# Mutations in a minibinder against a plasmid stabilization system protein

The target was a plasmid stabilization system protein from Cyanobacteriota.

Target sequence: MEVVWSSGFKRSFRKITKKTPQLKNQIVNVLRLLTDDPFTPSLKSHKLGGNLAGLWSCSVTYDCRIIFNFSEDEELLEMVILLIDIGSHDEVY

Starting binder sequence: QYYLFWVLDDDGDEDLLVNFPGGETFEVEAPESQKNTKKILKILKKEYKKSGKKSKSLKKQIKKYRKELKKIRKVHKKRVKEIVEKLLQ

Predicted starting complex, target first:
Amino acid sequence: MEVVWSSGFKRSFRKITKKTPQLKNQIVNVLRLLTDDPFTPSLKSHKLGGNLAGLWSCSVTYDCRIIFNFSEDEELLEMVILLIDIGSHDEVY
Amino acid sequence: QYYLFWVLDDDGDEDLLVNFPGGETFEVEAPESQKNTKKILKILKKEYKKSGKKSKSLKKQIKKYRKELKKIRKVHKKRVKEIVEKLLQ
Repeated sequence: MEVVWSSGFKRSFRKITKKTPQLKNQIVNVLRLLTDDPFTPSLKSHKLGGNLAGLWSCSVTYDCRIIFNFSEDEELLEMVILLIDIGSHDEVY
Repeated sequence: QYYLFWVLDDDGDEDLLVNFPGGETFEVEAPESQKNTKKILKILKKEYKKSGKKSKSLKKQIKKYRKELKKIRKVHKKRVKEIVEKLLQ
């Protein structure tokens, strides 16, 4: 399943990797796992509730999460993983 | 050990993001053929909705341009892969 970056995710990625360069490789590895299987156990992928109902979260580190959604690309009629945001627990809730 | 990701720009066009092993990123803008095909699809989808989704001719044209867009995206991604792989030699 293809992984697509939203512009918001791209901005958050640049911000967090500038602040904490060590996360770069960990994030890219998580994106690889999402492409292969978003339910890989180490990702701890789960649905969100409340204001974020319908979205998903997976773990990069204890404090760093990626918010994503399963979306159909209407132009191509293919399912994609749309990356919405990345950050600490407090920043993405 | 490079990675390619599709990235949506503010206009809804899809650029390619290249992530190099050192963590640097580089964006390759969508080619004009990709942008033009998306514009045509937008127009055709608008007209199809105006017809109440009943025009067989518009539906057939939409399907044709969707196939063309898939082909353009594949060729563009392949060219970017080839360029990146030469740079990393």

All structures were predicted, and every verdict on binding was computed from their interfaces rather than measured.

## Leucine 17 to valine and lysine 70 to arginine

With leucine 17 changed to valine and lysine 70 to arginine, predicted binding came out about equal to that of the starting design, which remained the running best. On the binder's second strand, the smaller Val17 still reached target Trp5. On its second helix, Arg70 stayed against target Leu76 but lost lysine's hydrogen bond to that residue's backbone and its salt bridge to target Glu78. New polar contacts with target Lys24 and Glu74 may have compensated.

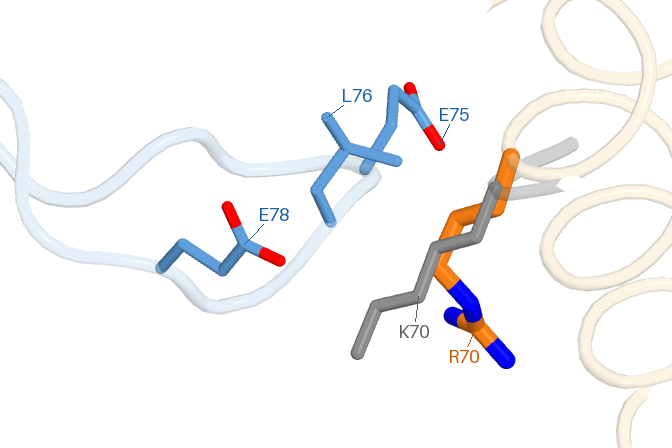
Lysine 70 (gray) to arginine (orange), with target Glu75, Leu76 and Glu78 in blue. Here and below, any dashes link polar atoms that lie close in one sampled model; the text follows the consensus of the predictions, so the two can differ.

## Leucine 8 to asparagine and leucine 17 to threonine

Once leucine 8 was mutated to asparagine and leucine 17 to threonine, the modelled interaction was preserved, and the running best stood. On the first strand, Asn8 gave up leucine's packing against target Val4, but its backbone still bonded to target Trp5 and now also to Ser7. Thr17 maintained the contact with target Trp5. Both sites apparently tolerated these uncharged polar groups.

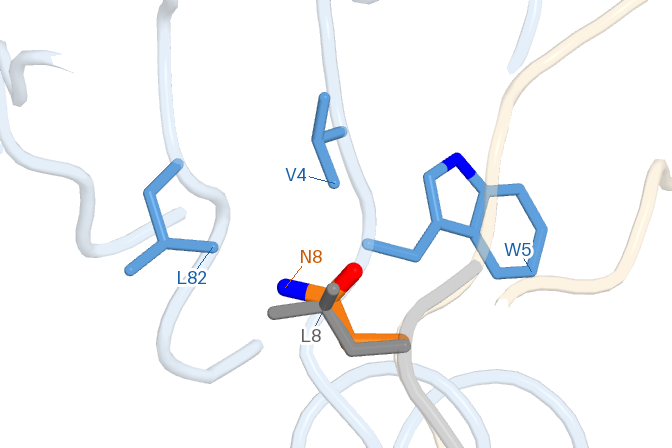
Leucine 8 to asparagine, beside target Val4, Trp5 and Leu82.

## Tyrosine 3 to leucine and phenylalanine 5 to tyrosine

The candidate combining tyrosine 3 to leucine with phenylalanine 5 to tyrosine was predicted to perform like the running best and was not kept. Binder Tyr3 had rested on Val28 and Arg32 of a target helix, whereas Leu3 only grazed Arg32. Binder Tyr5 met target Val3, Trp5 and Leu31 as phenylalanine had, which may have been enough to hold this end of the first strand.

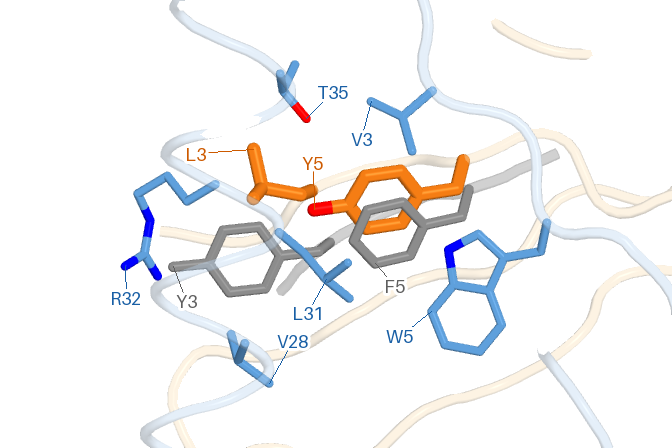
Tyrosine 3 to leucine and phenylalanine 5 to tyrosine, with target Val3, Trp5, Val28, Leu31 and Arg32.

## Tryptophan 6 to tyrosine and valine 7 to isoleucine

With tryptophan 6 changed to tyrosine and valine 7 to isoleucine, computed binding was about level with the running best, and neither mutation was retained. Binder Tyr6 lay against target Glu2 and Val4, lacking tryptophan's hydrogen bond to Glu2 but keeping the backbone pairing with target Trp5. Ile7, like valine a branched residue suited to strands, still touched target Trp5 and Lys10.

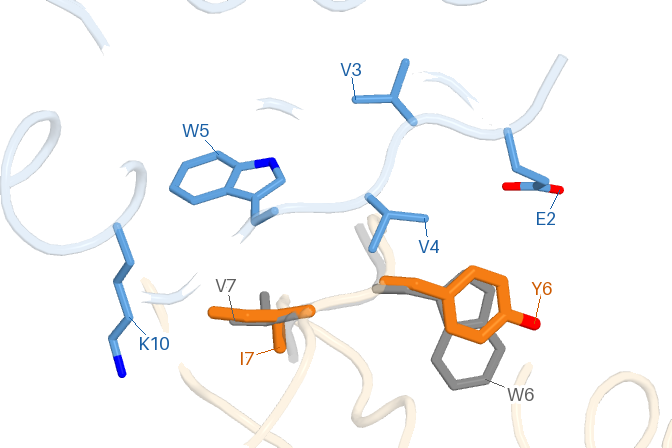
Tryptophan 6 to tyrosine and valine 7 to isoleucine, with target Glu2, Val4, Trp5 and Lys10.

## Tryptophan 6 to tyrosine and leucine 8 to phenylalanine

Mutating tryptophan 6 to tyrosine and leucine 8 to phenylalanine undermined the predicted interaction, and the pair was dropped. Both original residues had contacted target Val4 and paired with the backbone of target Trp5; the mutant could not be placed reliably. Since Tyr6 had been tolerated earlier, the likelier cause was Phe8, whose ring may have crowded the paired strands.

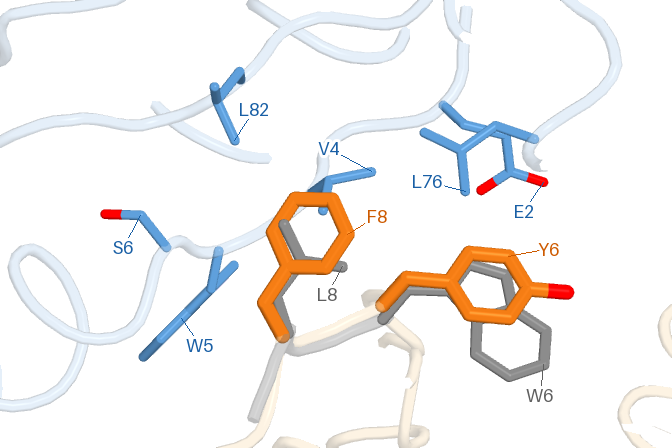
Tryptophan 6 to tyrosine and leucine 8 to phenylalanine, with target Glu2, Val4, Trp5 and Leu82.

## Tyrosine 3 to histidine

Assessed alone, tyrosine 3 to histidine gave a binder expected to match the running best, which stayed in place. His3 covered target Val28 and Arg32 as tyrosine had, suggesting that a smaller ring sufficed on this helical surface.

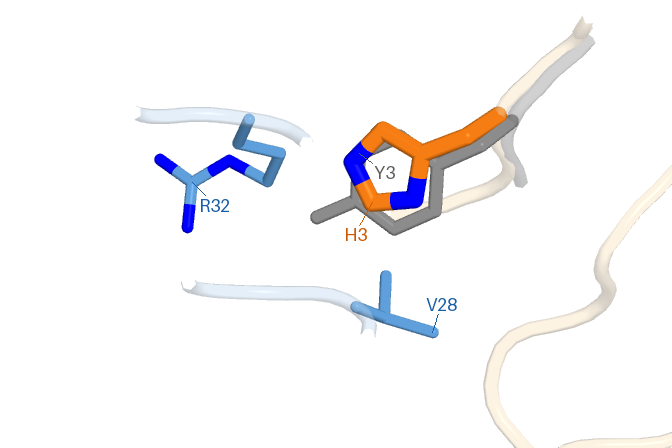
Tyrosine 3 to histidine, beside target Val28 and Arg32.

## Threonine 25 to glutamate

With threonine 25 changed to glutamate, predicted binding came out stronger, and this candidate became the running best. Thr25, on the binder's third strand, had had no consistent partner. The longer, negatively charged glutamate formed a salt bridge with target Arg14, a plausible source of the gain. Nearby, the backbone of binder Gly23 acquired a hydrogen bond to target Lys24.

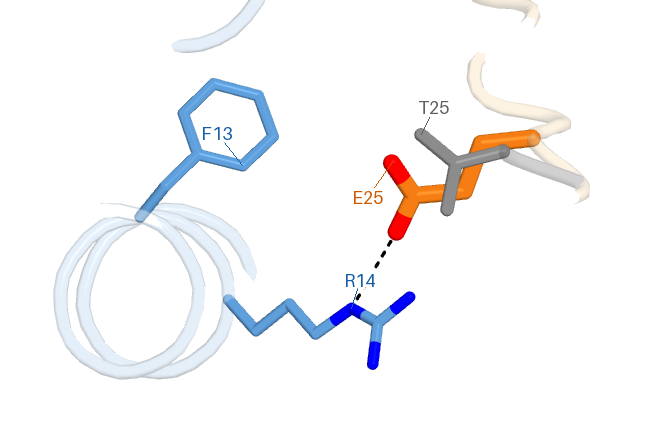
Threonine 25 to glutamate, with target Phe13 and Arg14.

## Phenylalanine 5 to tryptophan and lysine 45 to arginine

Once phenylalanine 5 was mutated to tryptophan and lysine 45 to arginine, the modelled interaction was strengthened, and both were carried forward. In the preceding design, binder Phe5 had touched target Trp5 and Leu31; the larger indole also reached target Val3 and Arg32. On the first helix, Arg45 kept lysine's salt bridges to target Glu74 and Glu75 but lost its packing against Glu75. Fuller coverage of the mostly hydrophobic patch may have helped, although the mutations were not separated.

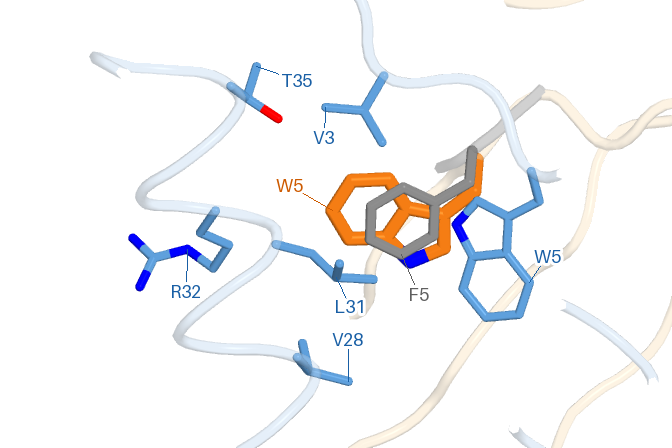
Phenylalanine 5 to tryptophan, among target Val3, Trp5, Val28, Leu31 and Arg32.

## Valine 7 to isoleucine and leucine 8 to aspartate

The candidate bearing valine 7 to isoleucine and leucine 8 to aspartate was predicted to fall far short of the running best and was discarded. Binder Ile7 held target Trp5 but lost target Lys10, while Asp8 kept its backbone bond and lost the packing against target Val4. Ile7 and a neutral Asn8 had each been tolerated in earlier designs, so the cost may have come from placing a charge beside a nonpolar surface.

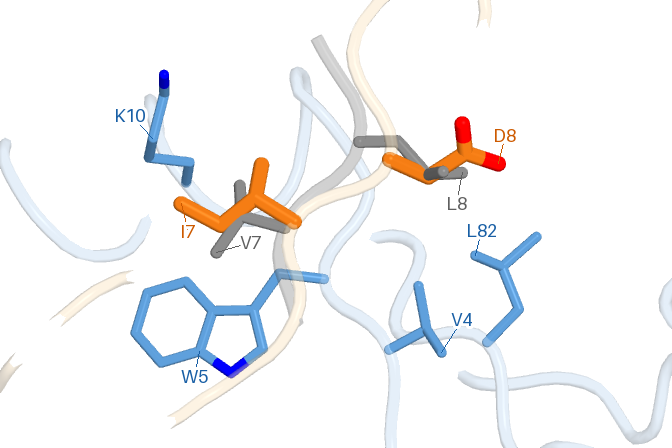
Valine 7 to isoleucine and leucine 8 to aspartate, with target Val4, Trp5, Lys10 and Leu82.

## Proline 21 to glutamine

With proline 21 changed to glutamine, computed binding was about equal to that of the running best, and proline stayed. Either residue in this binder loop merely brushed target Asn25, so the added amide apparently found little to do.

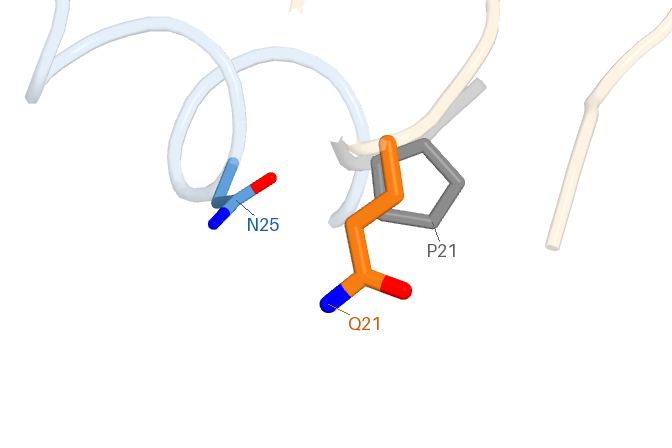
Proline 21 to glutamine, near target Asn25.

## Leucine 17 to serine and leucine 69 to glutamate

Once leucine 17 was mutated to serine and leucine 69 to glutamate, the predicted interaction was severely undermined, and the pair was rejected. Binder Leu17 had leaned on target Trp5, and binder Leu69 on target Leu76; no dependable arrangement emerged for the mutant. Serine may have offered too little packing surface, and glutamate may have been repelled by the target's acidic loop around Glu75.

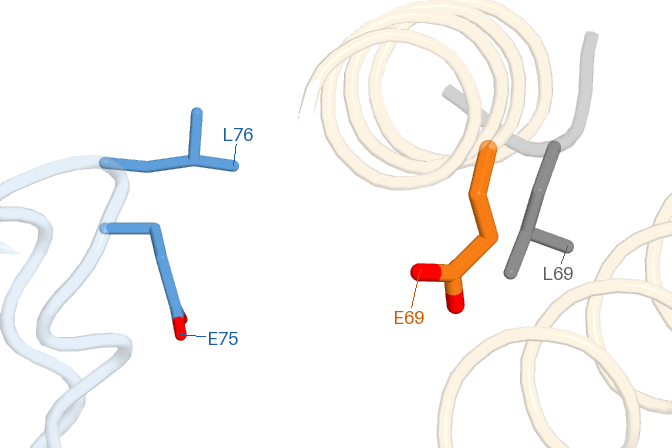
Leucine 69 to glutamate, with target Glu75 and Leu76.

## Aspartate 10 to asparagine

Aspartate 10 to asparagine gave a binder predicted to perform like the running best, and it was not adopted. This loop position made only glancing contact with target Ser7 before and after, suggesting that its charge mattered little.

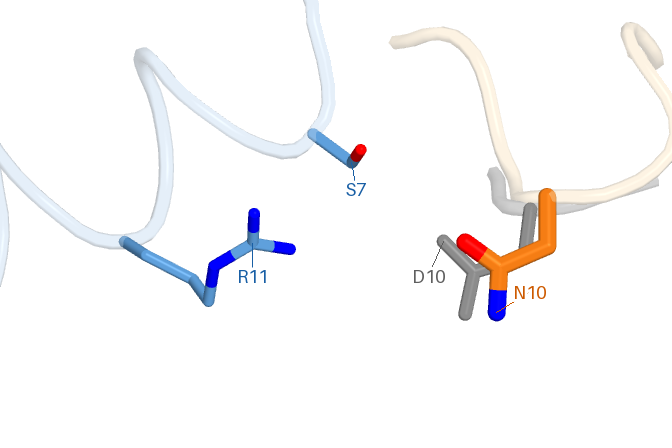
Aspartate 10 to asparagine, near target Ser7 and Arg11.

## Tryptophan 5 to isoleucine and leucine 8 to asparagine

With binder tryptophan 5 changed to isoleucine and leucine 8 to asparagine, predicted binding came out far weaker, leaving the running best unchanged. The modelled complex was too uncertain to assign new contacts. Asn8 had been tolerated before, so suspicion fell on removal of the indole that had spanned target Val3, Trp5, Leu31 and Arg32, though the loss of Leu8 against target Val4 could have contributed.

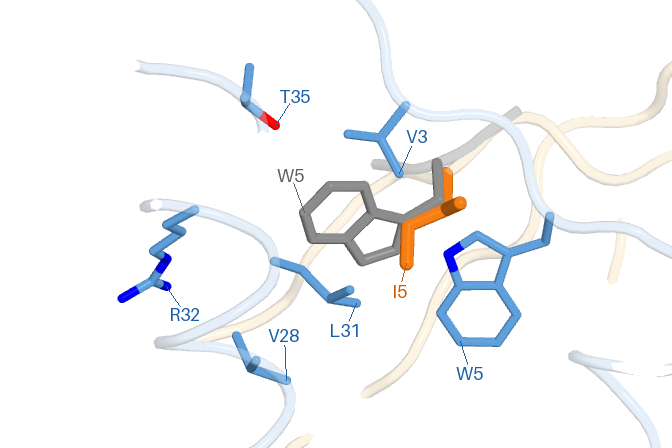
Binder tryptophan 5 to isoleucine, with target Val3, Trp5, Val28, Leu31 and Arg32.

## Asparagine 19 to phenylalanine and glutamate 25 to isoleucine

Mutating asparagine 19 to phenylalanine and glutamate 25 to isoleucine strengthened the modelled interaction and gave a new running best. On the second strand, Asn19 had scarcely reached target Trp5 and Val28; Phe19 settled against both and against target Phe13. Binder Ile25 exchanged the salt bridge with target Arg14 for contact with Phe13. Together they appeared to extend the hydrophobic interface enough to outweigh the loss of a previously useful charge.

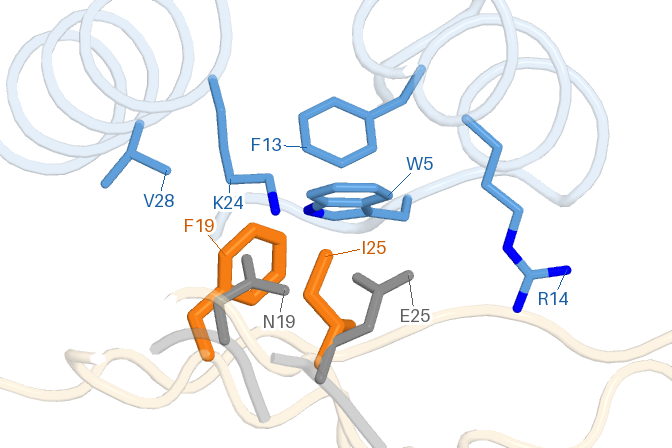
Asparagine 19 to phenylalanine and glutamate 25 to isoleucine, with target Trp5, Phe13, Arg14, Lys24 and Val28.

## Lysine 42 to arginine and leucine 69 to tyrosine

The candidate with lysine 42 to arginine and leucine 69 to tyrosine was predicted to outperform the running best and replaced it. On the first helix, Arg42 formed a salt bridge with target Glu75, which lysine had only skimmed. Binder Tyr69 kept leucine's partners, target Glu75 and Leu76, and binder Lys77 gained a salt bridge to target Glu2. Added charge pairing, the broader ring or both could have accounted for the gain.

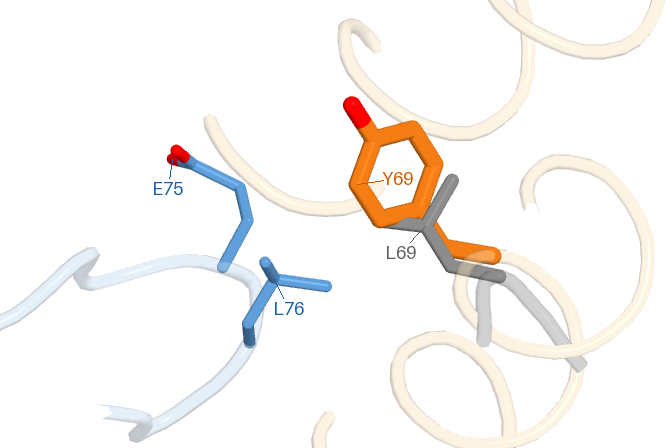
Leucine 69 to tyrosine, beside target Glu75 and Leu76.

## Leucine 17 to aspartate and arginine 66 to leucine

With leucine 17 changed to aspartate and arginine 66 to leucine, computed binding came out far weaker than for the running best, and neither was kept. Binder Asp17 found a salt bridge to target Lys10 but abandoned target Trp5. On the second helix, Leu66 still touched target Leu76 and Leu77 but could not supply arginine's hydrogen bonds to the backbone of target Glu74 and Glu75. Either loss may have outweighed the new ion pair.

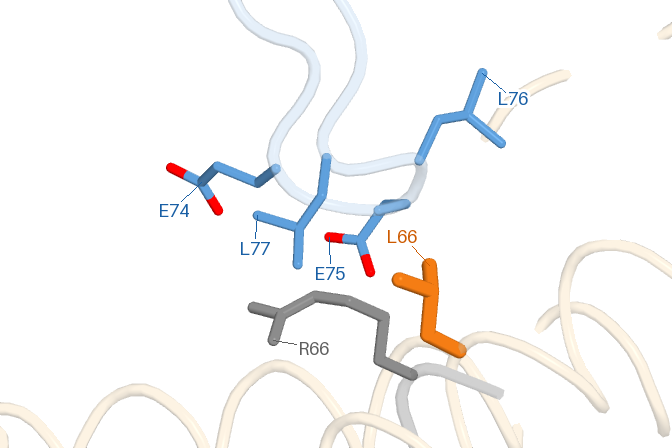
Arginine 66 to leucine, with target Glu74, Glu75, Leu76 and Leu77.

## The final design

The overall best carried phenylalanine 5 to tryptophan, asparagine 19 to phenylalanine, threonine 25 to isoleucine (by way of glutamate), lysine 42 to arginine, lysine 45 to arginine and leucine 69 to tyrosine. It was predicted to bind far better than the starting design, with a confidently modelled interface.

Final binder sequence: QYYLWWVLDDDGDEDLLVFFPGGEIFEVEAPESQKNTKKILRILRKEYKKSGKKSKSLKKQIKKYRKEYKKIRKVHKKRVKEIVEKLLQ

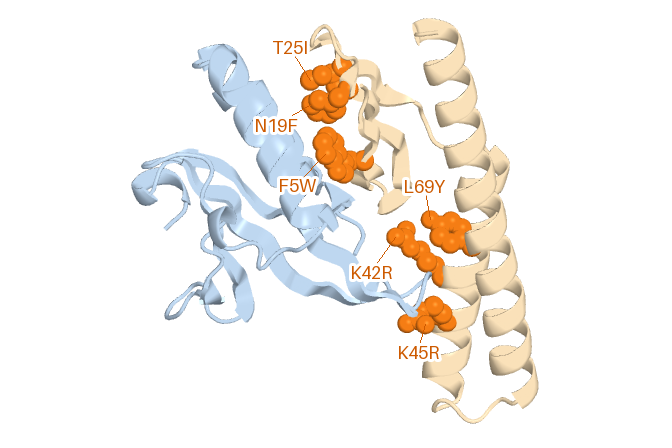
The final complex, with the target pale blue, the binder pale orange and side chains that differ from the start as orange spheres.

## What the target wanted from a binder

The predictions favored a strand paired to the backbone of target Trp5 through binder positions 6 and 8, with hydrophobic side chains around it. Binder Trp5, Leu17, Phe19 and Ile25 together covered target Val3, Trp5, Phe13, Val28 and Leu31. Large aromatics suited positions 5 and 19, while position 25 could use glutamate toward target Arg14 or, alongside Phe19, isoleucine toward target Phe13. Binder positions 3, 10 and 21 tolerated the changes tried.

At the target's acidic loop, the models favored positive side chains on the binder's helices: Arg42 and Arg45 for salt bridges, and Arg66 for hydrogen bonds to the target backbone. An uncharged Tyr69 supplied packing against target Glu75 and Leu76.

The choices to avoid, all inferred from paired mutations, were isoleucine at binder position 5, phenylalanine or aspartate at 8, serine or aspartate at 17, leucine at 66 and glutamate at 69. Predicted binding was best when nonpolar surface surrounded target Trp5 and positive charge faced the acidic loop.